Substitutions in a nanobody directed at an Lrp/AsnC family regulator

The target is an Lrp/AsnC family transcriptional regulator from an unclassified Chryseobacterium, or possibly one domain of it: MTVFAQIQLKEHQQKALLSFMNEASKISEVMECYHMTGAFDILLKVCVKDMEEYTAVISNKLSNLPFVGTIQSVFVLTEAKRELGYDIQ

The starting nanobody, numbered sequentially along its chain, is: QVQLVESGGGLVQPGGSLRLSCAASGSLSDDSLHGWYRQAPGKQRELVAHIFAGVVTYYADSVKGRFTISRDNAKNTVYLQMNSLKPEDTAVYYCNERKLLVVRGGRITGGGYESWGQGTQVTVSS

Predicted starting complex, target first:
Amino acid sequence: MTVFAQIQLKEHQQKALLSFMNEASKISEVMECYHMTGAFDILLKVCVKDMEEYTAVISNKLSNLPFVGTIQSVFVLTEAKRELGYDIQ
Amino acid sequence: QVQLVESGGGLVQPGGSLRLSCAASGSLSDDSLHGWYRQAPGKQRELVAHIFAGVVTYYADSVKGRFTISRDNAKNTVYLQMNSLKPEDTAVYYCNERKLLVVRGGRITGGGYESWGQGTQVTVSS
């Protein structure tokens, strides 16, 4: 199950960005961490087993990242074709 | 460096529809942000919509519900479907590709490139 977490940081200085990306990259469920522009600062590609595991990752790991402001999730269903170039059963 | 070519602009009446196309000279990267911007006479260029990974989208408030961004990897093309067009949508529309900085497996890659198309005129007038 893949979820894209759209994150707005409380601080927009380079130090805050680098601190967040460094700590986010240490989380095993976080596959990719992107620096974005526009409506949010960071996009995380998170891979988990199910919604229960994702909720735990938010509560126990993502919410503890430095400078986290808001988190909004975009869920990719396991049966939907994905634009990321991998097969969906 | 990827080249971008916009098409599909033109003159349309209020309430009408247009579909803009942005053809890329190479494959659309999964770590690139593709966007549509617009610039009306005397105004700054503004973000209209962007798409990442085919599924993560953003729309400016002024176009939400009327415009839809999409991409077709087989055709290396990004689209902007514009419905319910208003005179205020009159502008030159630009396609943009920006390679995002990414951390993957503890490595930092990407960034460094941004490409713009030449623009296509959209005019909404009776």

Every structure and every effect on binding described here comes from computation, not from experiment.

Carrying D30I + F52Y + V102P + G105T, the modelled complex appears less stable than the starting design. The variant cannot be placed reliably on the target. In the starting design, F52 in CDR2 rests against target Y34 and L43, and V102 in CDR3 also meets Y34, while D30 and G105 contribute little. An added hydroxyl or a rigid proline could disturb this packing, but no single substitution can be blamed.

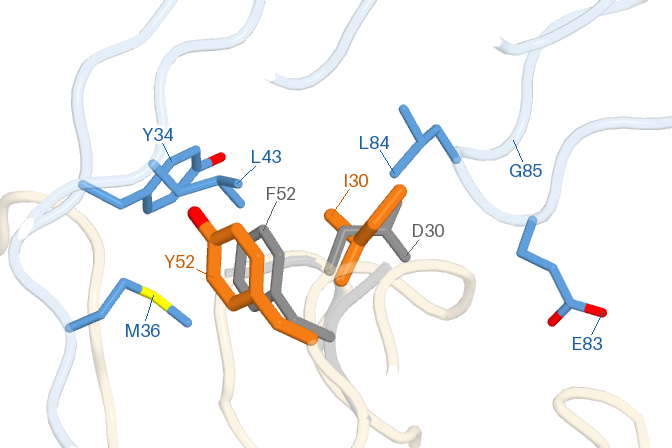
F52Y and D30I, overlaid on the earlier pose near target Y34, M36, L43 and E83 to G85, with old side chains gray, new ones orange and target residues blue. Throughout, dashed lines are the polar contacts of just the one model drawn; the text follows the consensus of the predictions, so the two can differ.

Applied to the running best, still the starting design, G105K + I108P is predicted to disfavor binding. No dependable binding geometry emerges. G105 only grazes target M31 and I108 has no lasting contact, so lost contacts explain little. Removing a glycine and adding a proline may restrict the shapes CDR3 can adopt.

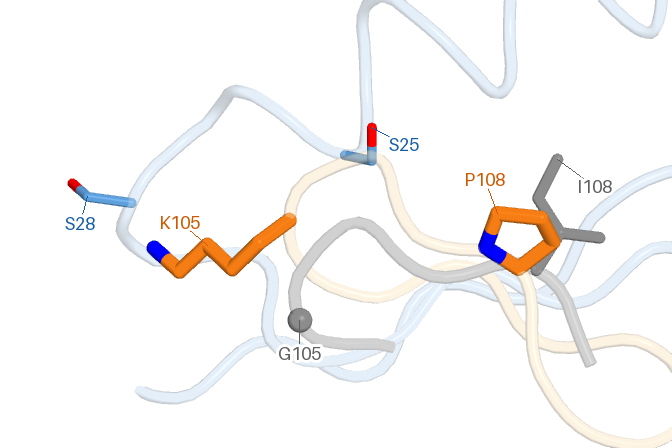
G105K and I108P with target S25 and S28.

If L101I is made, binding to the target is likely to be poorer. L101 in CDR3 forms a main-chain hydrogen bond with target H35, and with isoleucine the nanobody's position becomes uncertain. Isoleucine branches right beside the backbone, which may hinder this close pairing of the chains.

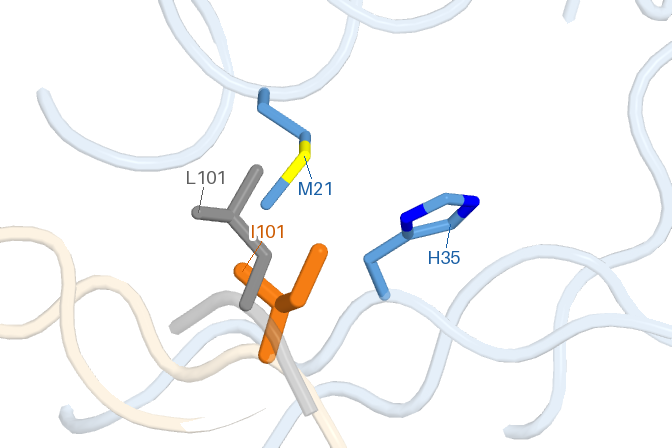
L101I with target M21 and H35.

The D30E + R98L mutation is expected to compromise affinity for the target, and it yields no trustworthy pose. R98 in CDR3 lies against T37, in a target loop, and hydrogen-bonds to it. A leucine side chain cannot make that bond, a plausible cause, although the accompanying CDR1 substitution is not excluded.

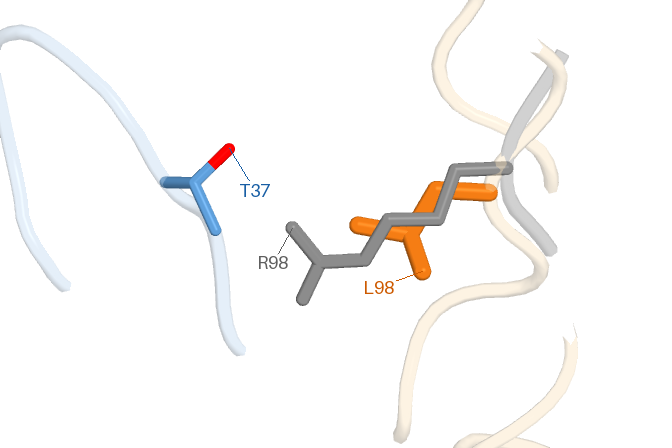
R98L with target T37.

Carrying F52V + Y58F, the predicted complex appears less stable than the running best. Its arrangement is unresolved. Valine would fill less of the space that F52 occupies against target Y34 and L43, while phenylalanine removes the hydroxyl from Y58, which lies on target A39. Either CDR2 change could be responsible.

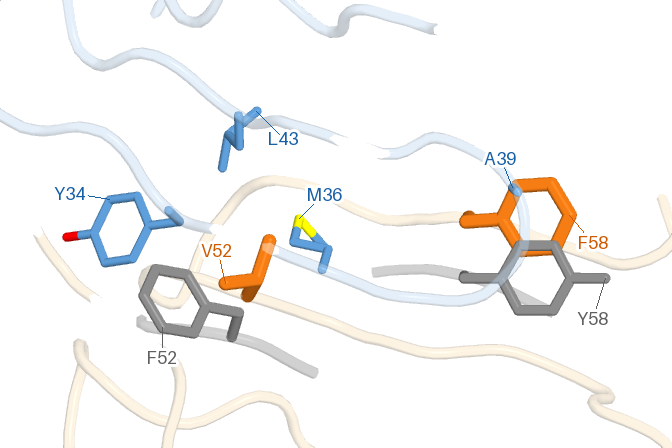
F52V and Y58F with target Y34, M36, A39 and L43.

Applied to the running best, R98E + K99R strongly favors predicted binding, and both substitutions are carried forward. E98 keeps a hydrogen bond to target T37, adds bonding to that residue's backbone and packs against M36. Elsewhere, nanobody D31 gains a hydrogen bond to target Y34 and framework L47 settles onto G38 and A39, although V55 leaves target F4. A carboxylate can accept hydrogen bonds from both hydroxyl and amide groups, which may suit this loop. Position 99 makes no persistent contact before or after, so E98 is the likelier contributor, but it is not tested alone.

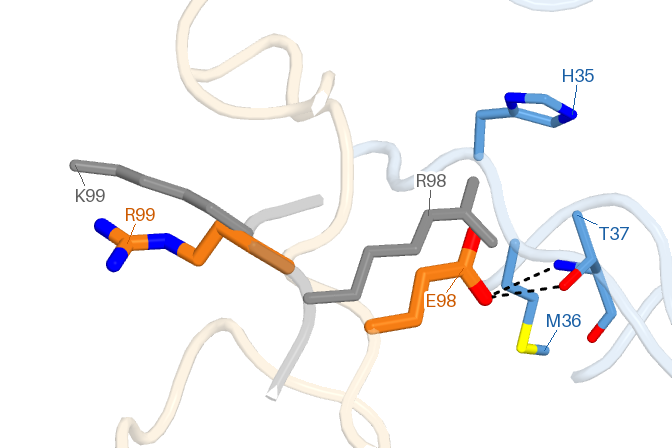
R98E and K99R with target H35, M36 and T37.

If L33I is made, binding is likely to be poorer. L33 in CDR1 packs against target M36, which isoleucine scarcely reaches. Nanobody H50 picks up contact with M36, but D31 loses both its packing and its hydrogen bond with target Y34. Moving the side-chain branch seems to loosen the surrounding part of CDR1.

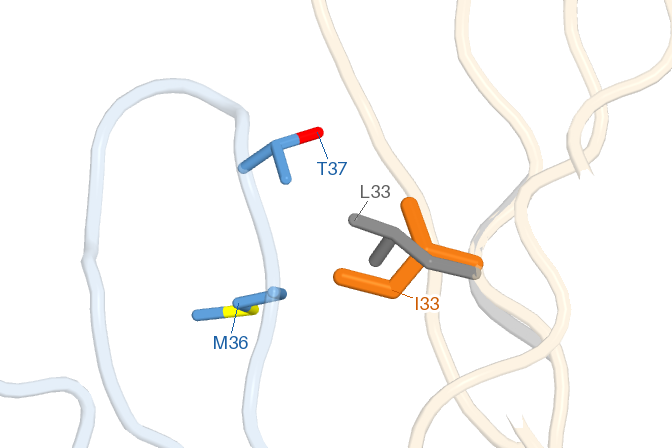
L33I with target M36 and T37.

The V102R + R104T mutation severely compromises predicted affinity. R104 in CDR3 forms a salt bridge with target E32 and a hydrogen bond with Y34, and the short threonine keeps neither. R102 stays against Y34 and makes its own salt bridge to E32, while nanobody D31 loses its hydrogen bond to Y34. Pairing a charge with E32 is apparently not enough, and the polar bonds around Y34 may matter as well.

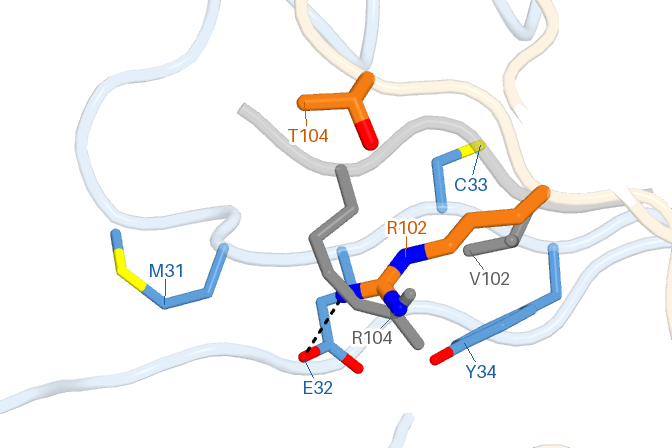
V102R and R104T with target M31, E32, C33 and Y34.

Carrying D31G + Y58R, the modelled complex appears far less stable than the running best, with no well-defined pose. Glycine removes the side chain through which D31 engages target Y34. Arginine puts a flexible, charged group where the Y58 ring covers the nonpolar target residues A39 and F40. Both changes could be costly, and their effects cannot be separated.

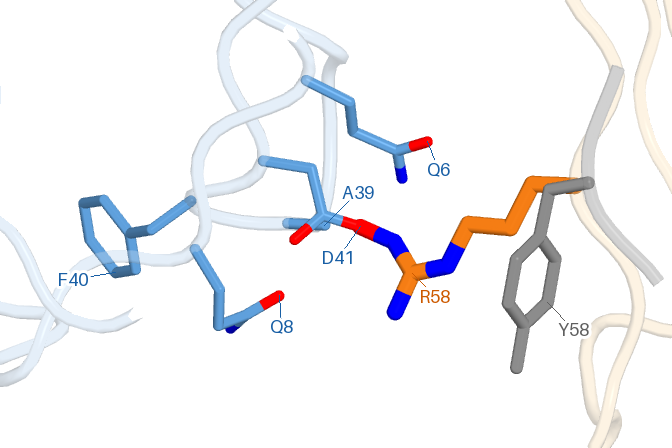
Y58R with target Q6, Q8, A39, F40 and D41.

Applied to the running best, I108Y is predicted to favor binding and is retained. Whereas I108 has no stable partner, Y108 extends from CDR3 to a target helix, packing on M21 and hydrogen-bonding to both the side chain and the backbone of N22. Nanobody V103 also gains packing against target S25 and C33, and H50 against M36. A large ring with a polar tip seems well matched to this partly nonpolar, partly polar surface.

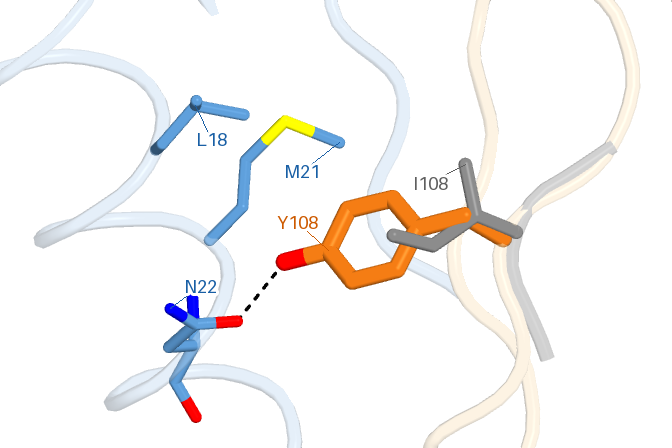
I108Y with target L18, M21 and N22.

If R107I is made, binding is likely to be comparable, and the running best keeps R107. Neither side chain engages the target consistently, which probably explains why this CDR3 position tolerates so different a residue.

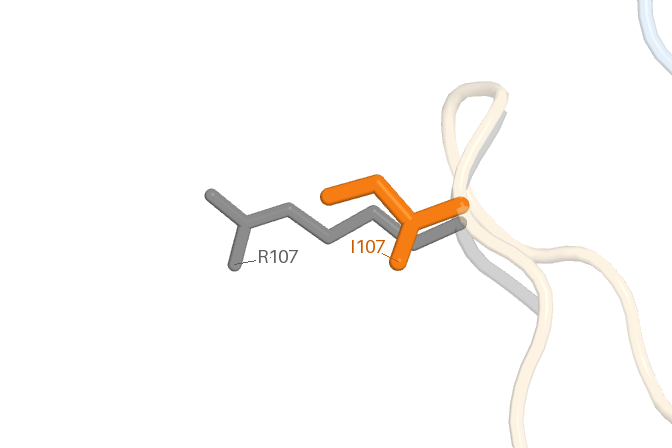
R107I, with no target residue near enough to be drawn.

The Y108L mutation is expected to compromise affinity. Leucine cannot hydrogen-bond to target N22 through its side chain, and it does not hold the contact with M21. Nanobody L101 and V103 also lose their packing on M21, as does H50 on M36. With isoleucine and leucine both faring less well than tyrosine, hydrophobicity alone appears insufficient here.

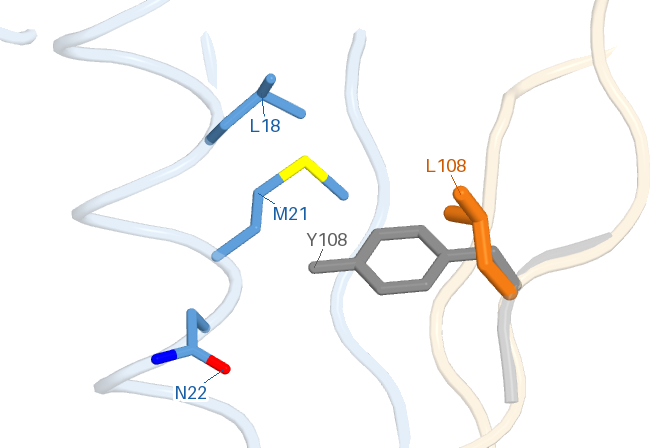
Y108L with target L18, M21 and N22.

Carrying E98P, the predicted complex appears far less stable than the running best. The nanobody no longer has a credible placement. Proline lacks the carboxylate that bonds to target T37, and it constrains the backbone near the base of CDR3. Together with the earlier leucine variant, this suggests that position 98 needs a hydrogen-bonding side chain.

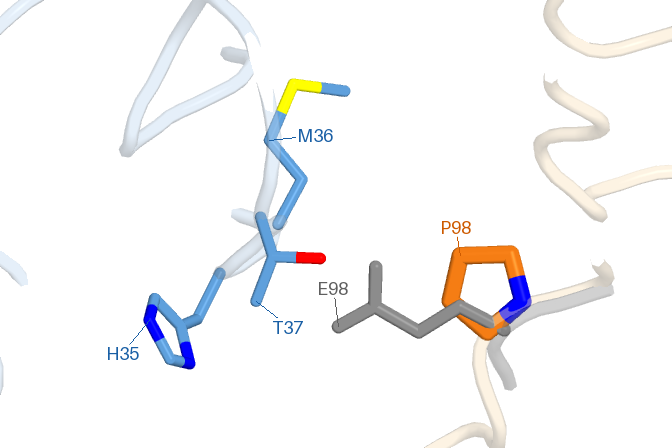
E98P, overlaid on the earlier pose, with target H35, M36 and T37.

Applied to the running best, D30T + S32V + Y113G + E114N favors predicted binding, and all four are carried forward. Positions 30 and 32 in CDR1 and 113 in CDR3 have no sustained target contact in either form, and 114 only brushes target T37. Nanobody V56 even loses its packing on target L43. The contacts do not explain the gain, which might arise from loop conformation or reduced negative charge.

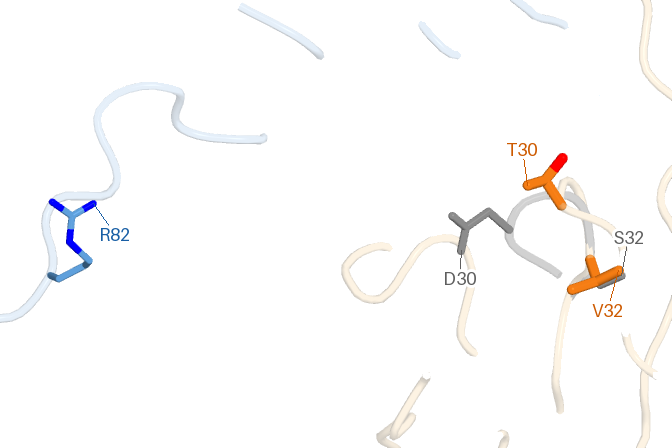
D30T and S32V with target R82.

If D31T + V55L + L101I + N114Q is made, binding is likely to be much poorer. The model gives no secure docking arrangement. V55 and N114 are marginal to the interface, but D31 hydrogen-bonds to target Y34, and L101 both pairs with the H35 backbone and packs on M21. L101I was already unfavorable alone and probably contributes, perhaps compounded by the loss of the D31 carboxylate.

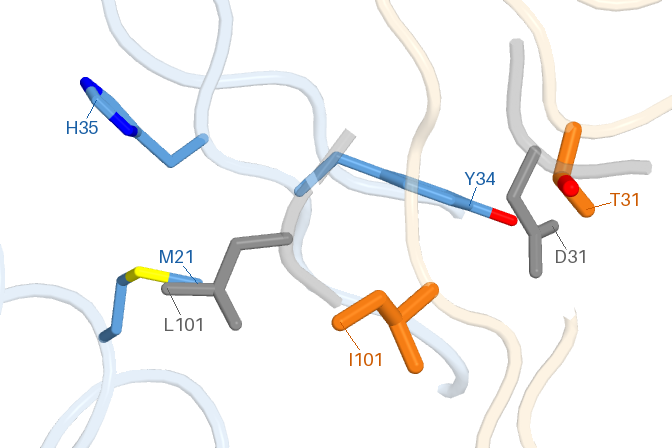
L101I and D31T, overlaid on the earlier pose, with target M21, Y34 and H35.

The T30D + V32S + Y108P + N114E mutation sharply compromises predicted affinity. P108 makes none of the tyrosine's contacts with target M21 and N22. Nanobody L101 and V103 come away from M21, and V103 from S25, while the restored D30 only skims target R82 and E83. The lost helix contacts resemble those seen with Y108L, but the three reversions to starting residues may add to the damage.

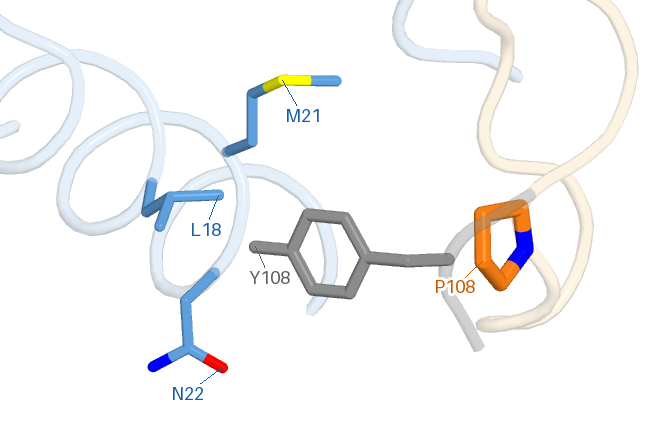
Y108P with target L18, M21 and N22.

The best design overall carries D30T + S32V + R98E + K99R + I108Y + Y113G + E114N. It has a confidently modelled interface and is predicted to bind far better than the starting design. Its sequence is: QVQLVESGGGLVQPGGSLRLSCAASGSLSTDVLHGWYRQAPGKQRELVAHIFAGVVTYYADSVKGRFTISRDNAKNTVYLQMNSLKPEDTAVYYCNEERLLVVRGGRYTGGGGNSWGQGTQVTVSS

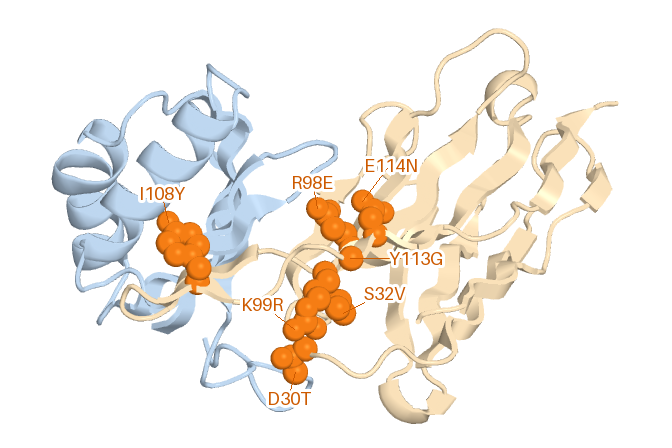
The final complex, with the target pale blue, the nanobody pale orange and the side chains that differ from the start as orange spheres.

The predictions favor a binder that follows the target strand from E32 to M36 and holds the loop and helix beside it. In this nanobody, L101 and V103 pair with the backbone of target H35 and C33, while F52, L100 and V102 supply nonpolar packing on Y34. Polar support comes from an aspartate at 31, bonded to Y34, and an arginine at 104, reaching both E32 and Y34. The best-scoring choices at the flanks are a glutamate at 98, accepting hydrogen bonds from target T37, and a tyrosine at 108, spanning target M21 and N22. Leucine at 33 covers target M36, and L47 and the aromatic Y58 cover the loop from G38 to F40. Support for keeping positions 31, 52, 58, 102 and 104 unchanged comes only from combined substitutions.

The predictions argue against isoleucine in place of leucine at 33 or 101, proline at 98, and aliphatic residues at 108. Less directly, they discourage shortening R104 or putting proline elsewhere in the contacting part of CDR3. Position 107 appears tolerant, but other residues away from the target can still shift the predicted outcome, so a lack of contacts does not guarantee that a substitution is neutral.